Interviewer: The target is the bacterial stress responsive protein, possibly one domain of it. Its sequence is: MLKHIVMWKFAPEAEGKTREENLDYVIGELKKLPAQIPQIRSMQIGKDVLGSEMSYDCGLIVEFDSLEDMRIYKDHPLHVAVSQYVKKVRTDRATVDFYD
The starting binder is an antibody Fv, with H: for the heavy chain, L: for the light chain, and each chain numbered straight through from its first residue. Its sequence is: VH: QVQLQESGPGLVKPSETLSLTCTVSGGSNSSDVISWGWIRQPPGKGLEWIGSIYPNGVALYNPSLKSRVTISVDTSKNQFSLKMNSMTAADTAVYYCARLESALTSGGTVTARNYFRYWGQGTLVTVSS VL: QSALTQPPSVSGAPGQRVAISCTGSSANIGSGNNVHWYQQLPRTAPKLLIYGNSNRASGVPDRFSGSQSGTSASLVITGLQPEDEADYFCQSEDSTTFAAVFGTGTKVTVL

Predicted starting complex, target first:
């Protein structure tokens, strides 16, 4: 299984919305993807609950069978739309991809 | 009950643009897993998917038609539309709008994707001079 | 984009079993995409019959069943009835373009 892990920090305000509004929107759109993209084997996404100085604002874990399946996911128009929106509202992104 | 109704001209001249609207009424929504589509059927022929659109405005198109098709949605009016440029006699068909759904278990596992659950009655569009 | 292949016609007497094949490729049916089936009575819109390979839509009799294996799917009608005379279409999704792909259609004739 390939694990794709992403964390973001969001701006306090962007696109006419607060950080919390943008988090709700992005999480809501990402949660719709498993129903549309068969290559997604599992998806977990949530807001940070700790709020420490080292904390990001939300995290995503997606599982795929392969790097090719992750590429198909990344190129899907629904994912592209969410990704383009995230680029407008995020201030930081960290990612790691590994097989387990 | 979900009902879909196509509206627009039944006759289009060659080289001109077809514009159709689908109005959606009734029914309860599984809001996480719906989209809307356009399908056509030339007389006596099979079904051809033209394109689909999601509530957020993202559209998918049949690659063979993509260069001349635009689909849009207005969720405030419960409507979505089809615009198809450069019509020819080969585009004469019954045009259907439809609602696509996906099925999930109570645990969120997807068991079926993007089936055309509800169809409009269809509208014949003839391309003739 | 290629249509899914179906036989042009099948026929049977009332009470008999008929089967309709739907053949695709590794890019659609063979990639694990779900297969759906539609019934189209003369001069009417298609109606969902089977979704997700084998699930009957609401109101569809038990004599309709669907299955999928490899790059193919099958719709089986047992106990054939006169009202089953219609066109039947399968549908899948291309795994790389995400396009909906319909089968070529099968006319079922009840003798």
């Amino acid at each position: 299984m390939l694990k794709h892990i992403v964390m973001w920090k969001f701006a306090p305000e962007a696109e006419g919305k607060t950080r919390e509004e943008n988090l709700d929107y992005v999480i809501g759109e990402l949660k719709k993807l498993p129903a549309q993209i068969p290559q997604i084997r599992s998806m977990q996404i949530g807001k940070d609950v700790l709020g420490s100085e080292m904390s990001y604002d939300c995290g995503l874990i997606v599982e795929f069978d392969s790097l090719e399946d992750m590429r198909i996911y990344k190129d899907h128009p629904l994912h592209v739309a969410v990704s383009q929106y995230v680029k407008k509202v995020r201030t930081d992104r960290a990612t790691v991809d590994f097989y387990d | 009950q979900v009902q879909l109704q196509e509206s627009g001209p039944g006759l289009v001249k060659p080289s001109e643009t077809l514009s159709l609207t689908c109005t959606v009424s009734g029914g309860s929504n599984s809001s996480d897993v719906i989209s809307w589509g356009w399908i056509r059927q030339p007389p006596g022929k099979g079904l051809e998917w033209i394109g689909s659109i999601y509530p957020n405005g993202v559209a998918l198109y049949n690659p063979s038609l993509k260069s001349r098709v635009t689909i849009s949605v207005d969720t405030s009016k419960n409507q979505f539309s089809l615009k198809m440029n450069s019509m020819t006699a080969a585009d004469t068909a019954v045009y259907y709008c439809a609602r696509l759904e996906s099925a999930l278990t109570s645990g969120g596992t997807v068991t079926a994707r993007n089936y055309f659950r509800y169809w409009g009655q269809g509208t014949l569009v003839t391309v003739s001079s | 984009q290629s249509a899914l292949t179906q036989p042009p016609s099948v026929s049977g007497a009332p009470g008999q079993r008929v089967a309709i094949s739907c053949t695709g490729s590794s890019a659609n049916i063979g990639s694990g995409n779900n297969v759906h089936w539609y019934q189209q009575l003369p001069r009417t819109a298609p109606k969902l019959l089977i979704y997700g390979n084998s699930n009957r839509a609401s109101g569809v009799p038990d004599r309709f069943s669907g299955s999928q294996s490899g790059t193919s799917a099958s719709l089986v009608i047992t106990g054939l009835q006169p009202e089953d005379e219609a066109d039947y279409f399968c549908q899948s999704e291309d795994s790389t373009t995400f396009a909906a792909v319909f089968g070529t259609g099968t006319k079922v004739t009840v003798l």
How far can the predictions be trusted?

Designer: The structures are computed, and so is every effect we discuss: each is read from how a structure prediction model scores the interface, and no experiment has confirmed any of them. Residues without a prefix belong to the target.

Interviewer: Round 1 is H:R113D, in CDR-H3. Is it expected to be affinity-enhancing or affinity-reducing?

Designer: Expected to be reducing. In the starting design, the H:R113 side chain hydrogen-bonds to the backbone of the target's P34 and A35 and lies against A35, Q36 and P38. The model can't place H:D113 with confidence, so none of those contacts can be counted on. A likely reason is charge: aspartate is negative where a positive side chain was making the bonds. H:R113 stays.

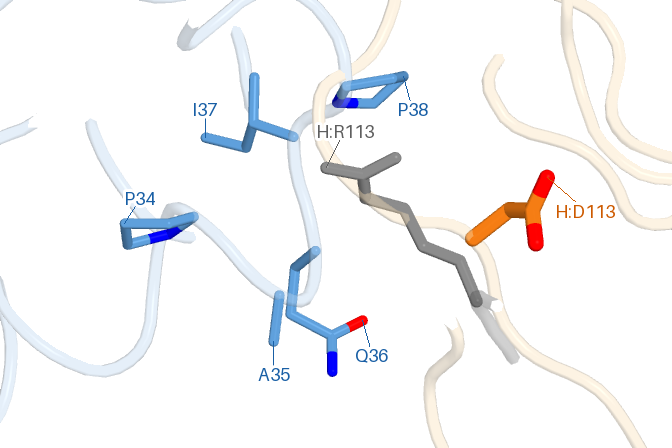
H:R113D beside the target's P34, A35, Q36, I37 and P38, with the old side chain gray, the new one orange and the target's residues blue. In every panel, a dashed line is a polar contact in that particular model; the discussion ignores those that don't recur across predictions.

Interviewer: Round 2 is L:S95T, in CDR-L3. If the binder carried it, would its binding to the target get stronger?

Designer: No, binding is predicted to stay about the same. L:S95 sits at the margin of the interface, only just reaching the target's Q39 and I72, and L:T95 has no reliably predicted position. Threonine is still small and still carries a hydroxyl, which probably explains why so little changes. The working design keeps L:S95.

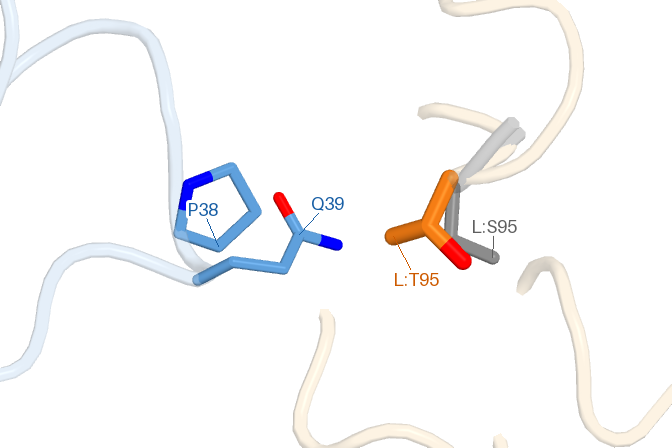
L:S95T near the target's P38 and Q39.

Interviewer: Round 3 is L:F98Y, also in CDR-L3. Does it make this binder stickier to the target?

Designer: Yes, stickier, by prediction. L:F98 rests on I72, H76 and P77. L:Y98 keeps its ring on H76 and P77, touches D75 as well, and adds a side-chain hydrogen bond to the backbone of I72. That extra bond is the likely benefit, since tyrosine is phenylalanine plus a hydroxyl. The heavy chain shifts too: H:N114 now bonds to the backbone of Q36 instead of its side chain, and H:R113 loses its bond to A35. L:F98Y joins the working design.

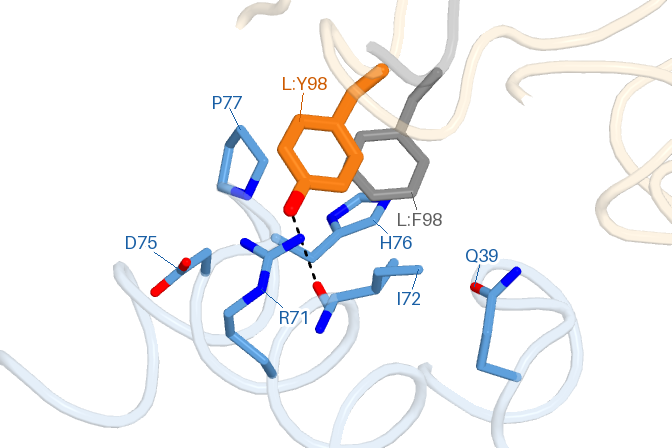
L:F98Y with the target's Q39, R71, I72, D75, H76 and P77.

Interviewer: Round 4 pairs H:N114Y in CDR-H3 with L:N33H in CDR-L1. Which direction does binding move?

Designer: Sharply downward, in the model's estimate. Before the change, the H:N114 side chain hydrogen-bonds to the backbone of Q36, while L:N33 only grazes P38 and Q39. Neither new side chain gets a trustworthy position. Tyrosine is much bulkier than asparagine and may not fit the same space, but the two replacements came together, so the blame can't be divided. Neither is kept.

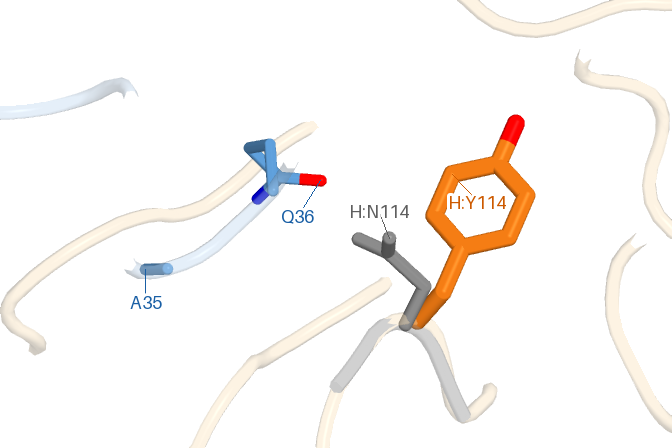
H:N114Y, from the H:N114Y + L:N33H pair, beside the target's A35 and Q36.

Interviewer: Round 5 is L:G32R, in CDR-L1. Is it expected to be enhancing or reducing?

Designer: Expected to be neither. L:G32 has no lasting contact with the target. L:R32 forms salt bridges with D65 and D69, but it also comes close to R41, another positive charge. Attraction and repulsion may roughly cancel. Meanwhile H:S102 loses its contacts with A35, and H:R113 loses its bond to the backbone of P34 but lies on Q36 again. The working design keeps L:G32.

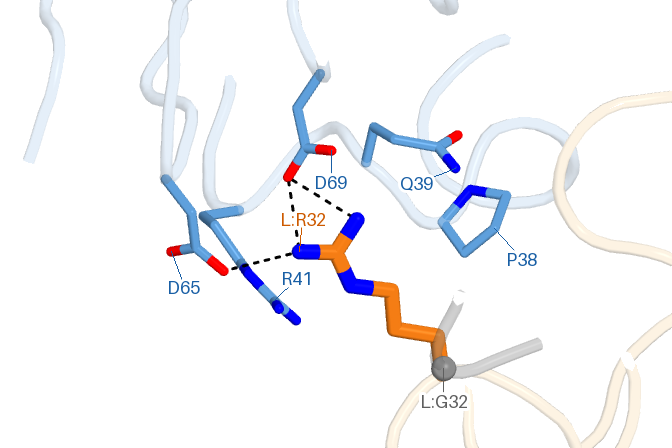
L:G32R with the target's P38, Q39, R41, D65 and D69.

Interviewer: Round 6 goes back to CDR-L3 with L:Y98R. Would binding get stronger with it?

Designer: No, it is predicted to weaken instead. L:Y98 bonds to the backbone of I72 and lies against D75, H76 and P77. The model has no dependable position for L:R98, so those contacts are in doubt. Arginine is long and charged but has no aromatic ring to set against H76 and P77, which is probably the problem. L:Y98 stays.

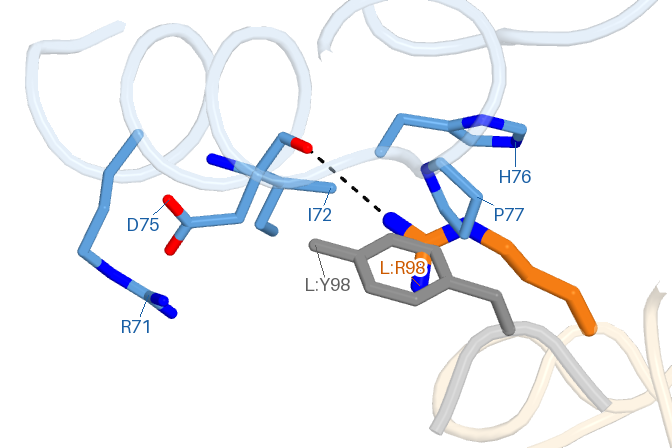
L:Y98R near the target's R71, I72, D75, H76 and P77.

Interviewer: Round 7 is H:L100A, in CDR-H3. Does it make the binder stickier?

Designer: Yes, stickier, according to the model. Position 100 makes no lasting contact with the target either before or after, so the contacts don't explain the gain directly. Elsewhere, the backbone of L:S31 picks up a hydrogen bond to Q39, and H:Y54 gives up its bond to Q36. H:L100A is carried forward.

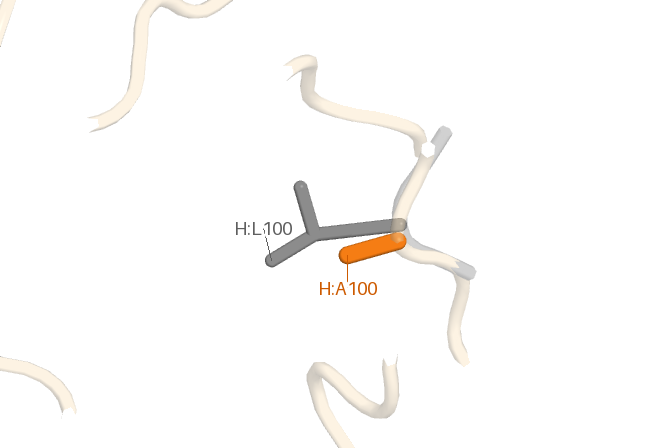
H:L100A, with no target residue close enough to be drawn.

Interviewer: Round 8 is H:D32A, in CDR-H1. Which way does binding move?

Designer: Steeply downward, by prediction. Yet H:D32 has no steady contact with the target, and neither does H:A32. The only listed change is a gain, with H:R113 now reaching I37. The replacement removes a negative charge, but the contacts don't show why that should cost so much. H:D32 stays in the working design.

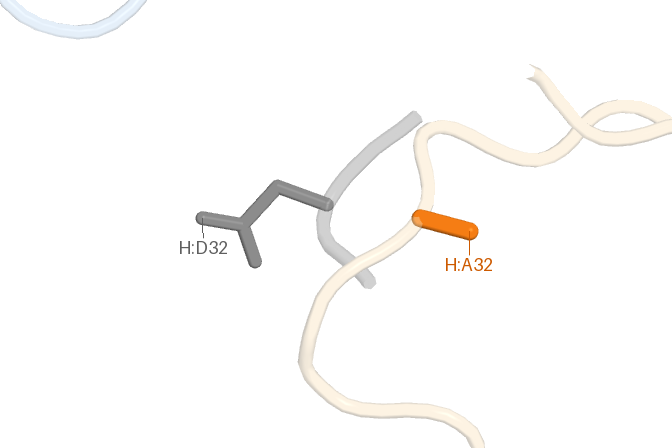
H:D32A, with the old binder laid onto the new pose and no target residue close enough to be drawn.

Interviewer: Round 9 combines H:D32P in CDR-H1 with H:N56S in CDR-H2. Enhancing or reducing?

Designer: Expected to be reducing. At 32, proline touches the target no more than aspartate did. At 56, asparagine and serine both do little more than brush E29. L:E93 gains a contact with P38, which evidently doesn't make up the difference. The contacts leave the loss unexplained, and the pair can't be split, although this is the second predicted loss when H:D32 is replaced. Both original residues stay.

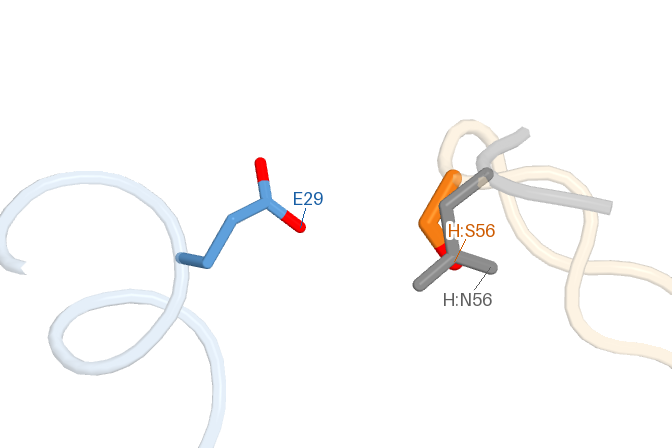
H:N56S, from the H:D32P + H:N56S pair, beside the target's E29.

Interviewer: Round 10 is H:Y54N, in CDR-H2. If the binder carried it, would binding get stronger?

Designer: No, the model expects it to weaken. H:Y54 lays its ring over Q36 and L78, whereas H:N54 barely reaches L78. Asparagine is smaller and polar, so it probably makes a poor partner for a greasy leucine. H:V58 and H:R113 gain contacts with A81 and Q36, but the light chain loses two hydrogen bonds to Q39, from L:S31 and L:N33. H:Y54 is retained.

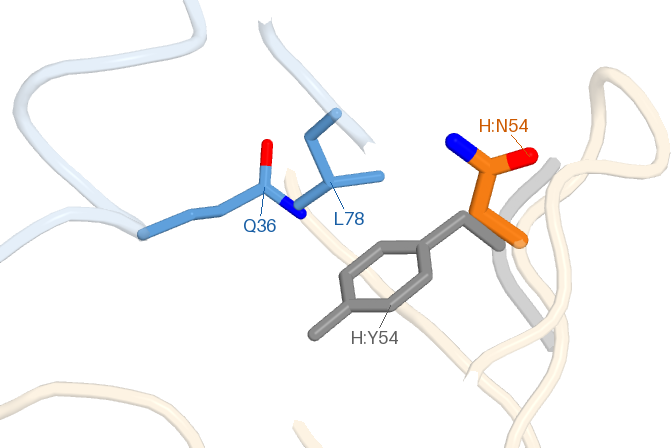
H:Y54N with the target's Q36 and L78.

Interviewer: Round 11 makes two replacements in CDR-H3, H:S102T + H:V110P. Stickier or not?

Designer: Less sticky, by prediction. The H:S102 side chain bonds to the backbone of A35 and rests against that residue, while H:T102 hardly touches it. H:P110 still lies on A35, as H:V110 did. H:R113 gains a bond to the A35 backbone, but H:N114 and L:S31 lose theirs to Q36 and Q39. The weaker contact at 102 may matter, though the pair doesn't isolate it. The working design is unchanged.

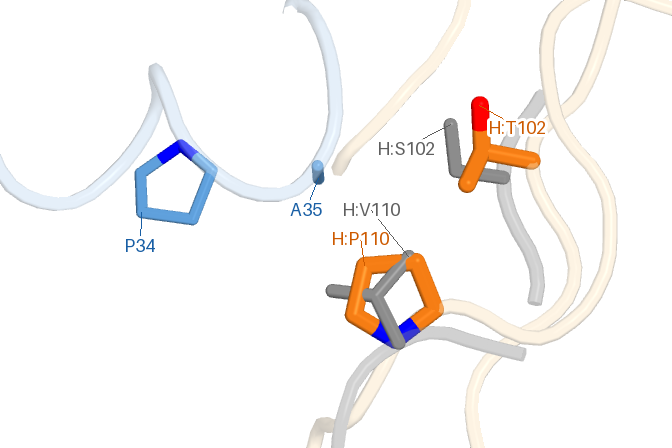
H:S102T + H:V110P beside the target's P34 and A35.

Interviewer: Round 12 joins H:L60I in CDR-H2 to L:G32R, the light-chain replacement from round 5. Which direction does binding move?

Designer: Upward, in the prediction. H:I60 rests on P77 just as H:L60 did. This time L:R32 bonds to the backbone of P38 and lies along R41, despite the like charges, and it no longer shows the salt bridges of round 5. The L:S31 side chain also gains a bond to Q39. On an earlier working design L:G32R alone came out flat, so the gain may belong to H:L60I, to the combination or to the changed background. Both replacements are carried forward.

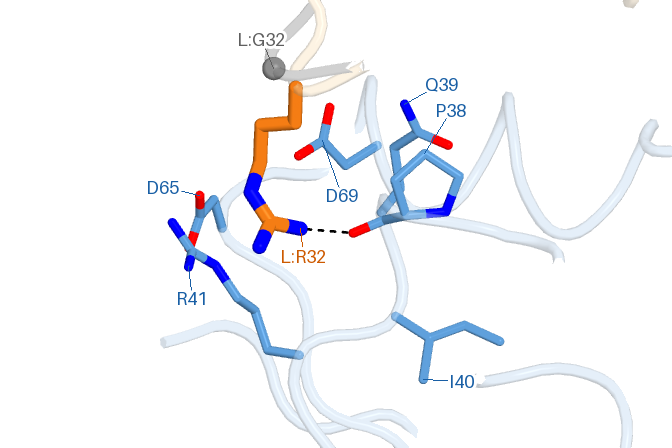
L:G32R, from the H:L60I + L:G32R pair, with the target's P38, Q39, I40, R41, D65 and D69.

Interviewer: Round 13 is L:E93Y, in CDR-L3. Is it expected to be enhancing or reducing?

Designer: Expected to be enhancing. Neither L:E93 nor L:Y93 holds a steady contact with the target, and no contact elsewhere is seen to change. The replacement swaps a negative charge for a neutral aromatic ring, but nothing in the contacts says why that helps. L:E93Y enters the working design on the prediction alone.

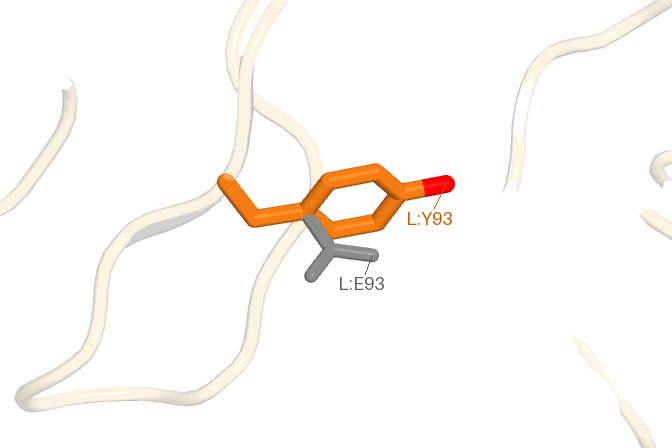
L:E93Y, with no target residue close enough to be drawn.

Interviewer: Round 14 is H:V110L, in CDR-H3. Would it make binding stronger?

Designer: No, it is predicted to weaken it. H:V110 lies on A35, and H:L110 covers both P34 and A35, so the contact at this position actually grows. But H:V33 comes off Q36, L:S31 loses its side-chain bond to Q39, and L:R32 loses its contact with P38. The larger side chain may be crowding its surroundings. H:V110 stays.

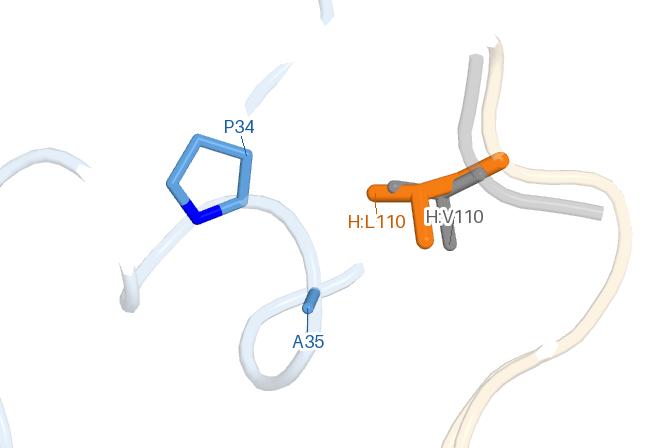
H:V110L beside the target's P34 and A35.

Interviewer: Round 15 is H:I60V, in CDR-H2. Does it make the binder stickier?

Designer: No, about equally sticky, as modelled. H:V60 rests on P77 as H:I60 does, and the only listed loss is the contact between L:R32 and P38. Valine is a little smaller but just as greasy, which probably suits a proline nearly as well. The working design keeps H:I60.

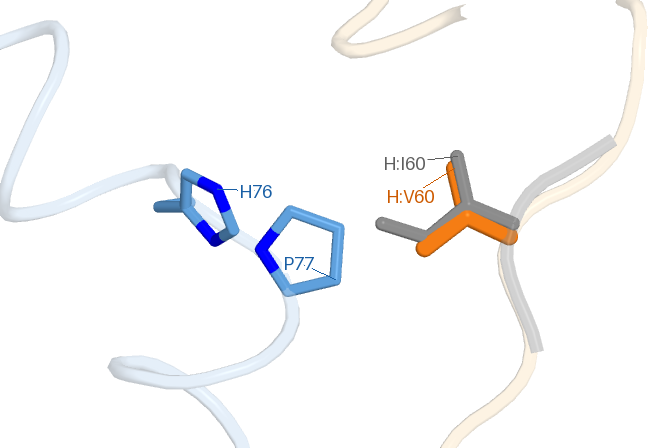
H:I60V with the target's H76 and P77.

Interviewer: Round 16 returns to CDR-H3 with H:R113T. Which direction does binding move?

Designer: Nowhere; the prediction stays flat. H:R113 bonds to the backbone of P34 and lies on A35, Q36 and P38, while H:T113 keeps only Q36 and P38. H:V33 and H:N114 lose contacts as well, but H:V110 reaches P34 and L:R32 forms a salt bridge with D69, which may compensate. Threonine is neutral, so this result fits the idea that aspartate's negative charge was the trouble in round 1. H:R113 is kept.

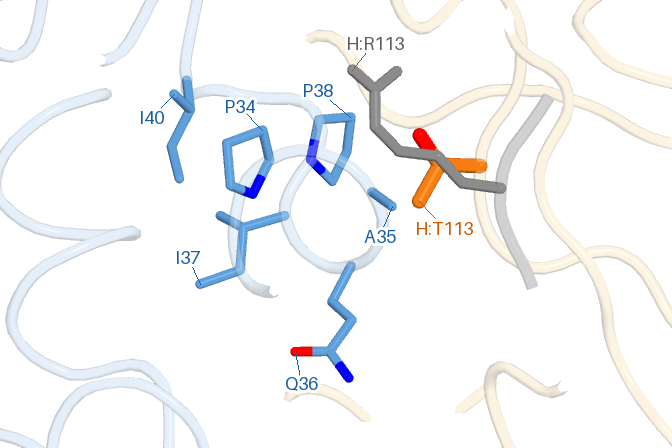
H:R113T with the target's P34, A35, Q36, I37, P38 and I40.

Interviewer: Round 17 is L:R32Q, in CDR-L1. Enhancing or reducing?

Designer: Expected to be neither. L:R32 bonds to the backbone of P38 and lies against P38 and R41, with its charge close to that of R41. L:Q32 gives up those contacts for a hydrogen bond to D69. Being neutral, glutamine also avoids the repulsion from R41, which may offset what is lost. L:R32 remains.

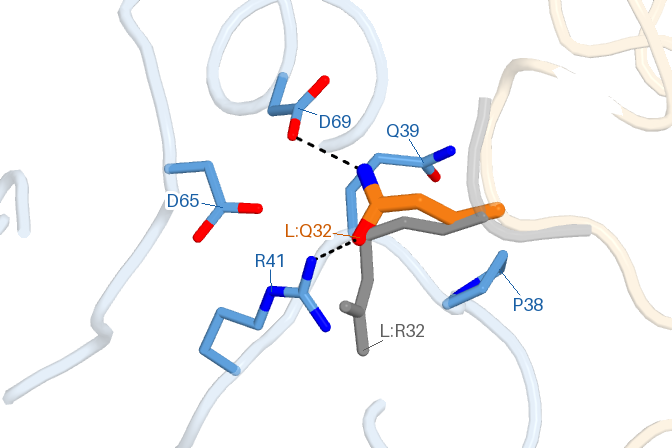
L:R32Q with the target's P38, Q39, R41, D65 and D69.

Interviewer: Round 18 is H:I60L + L:Y98F, in CDR-H2 and CDR-L3. If the binder carried both, would binding get stronger?

Designer: No, the model has it weakening. H:L60 still rests on P77. L:F98 still covers D75, H76 and P77, but it loses the bond to the I72 backbone and the contact with I72 itself. Phenylalanine has no hydroxyl to make that bond, which fits round 3, where gaining it came with a predicted improvement. Still, the two replacements arrive together, so the loss can't be pinned on either. Neither is adopted.

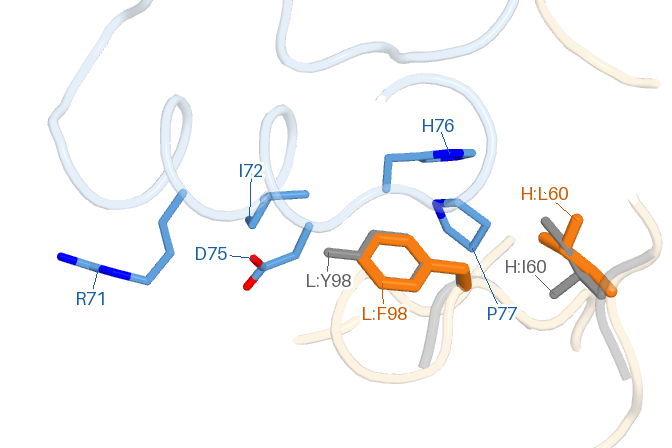
H:I60L + L:Y98F with the target's R71, I72, D75, H76 and P77.

Interviewer: Which design finishes as the best?

Designer: The working design from round 13, which carries L:F98Y, H:L100A, H:L60I, L:G32R and L:E93Y. It is predicted to bind far better than the start, and its modelled interface is a confident one. Its sequence is: VH: QVQLQESGPGLVKPSETLSLTCTVSGGSNSSDVISWGWIRQPPGKGLEWIGSIYPNGVAIYNPSLKSRVTISVDTSKNQFSLKMNSMTAADTAVYYCARAESALTSGGTVTARNYFRYWGQGTLVTVSS VL: QSALTQPPSVSGAPGQRVAISCTGSSANIGSRNNVHWYQQLPRTAPKLLIYGNSNRASGVPDRFSGSQSGTSASLVITGLQPEDEADYFCQSYDSTTYAAVFGTGTKVTVL

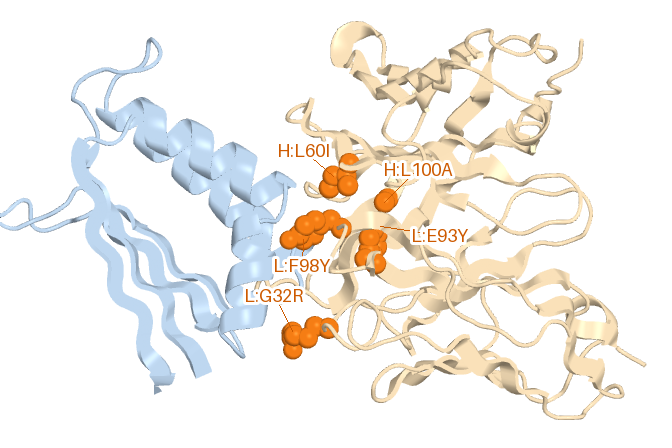
The whole final complex, with the target pale blue, the binder pale orange, and the side chains that differ from the start shown as orange spheres.

Interviewer: So what does this target want from a binder?

Designer: The predictions favor covering two neighboring patches. On the first, P34 to Q39, the heavy chain does most of the work. Small side chains suit A35: H:S102 bonds to its backbone and H:V110 lies on it, and the larger leucine at 110 is predicted to be worse. H:N114 bonds to the backbone of Q36, and its one replacement, tyrosine, failed badly in a pair. At 113, arginine and threonine come out level, so the thing to avoid is aspartate.

The second patch runs from I72 to L78. It favors an aromatic ring at L:98, preferably tyrosine, which can also bond to the I72 backbone; arginine there is predicted to be worse. H:Y54 should stay aromatic to cover L78. At H:60 a greasy side chain belongs on P77, and isoleucine and valine look equivalent.

At L:32, glycine and arginine scored alike in one background, arginine and glutamine in another, so contacts with D65 or D69 look optional, and a positive charge there has R41 close by.

Finally, contacts aren't everything. H:D32 touches nothing on the target, yet both rounds that replace it are predicted losses, one of them in a pair. H:L100A and L:E93Y are predicted gains that the contacts don't explain. Those positions call for testing, not for a confident story.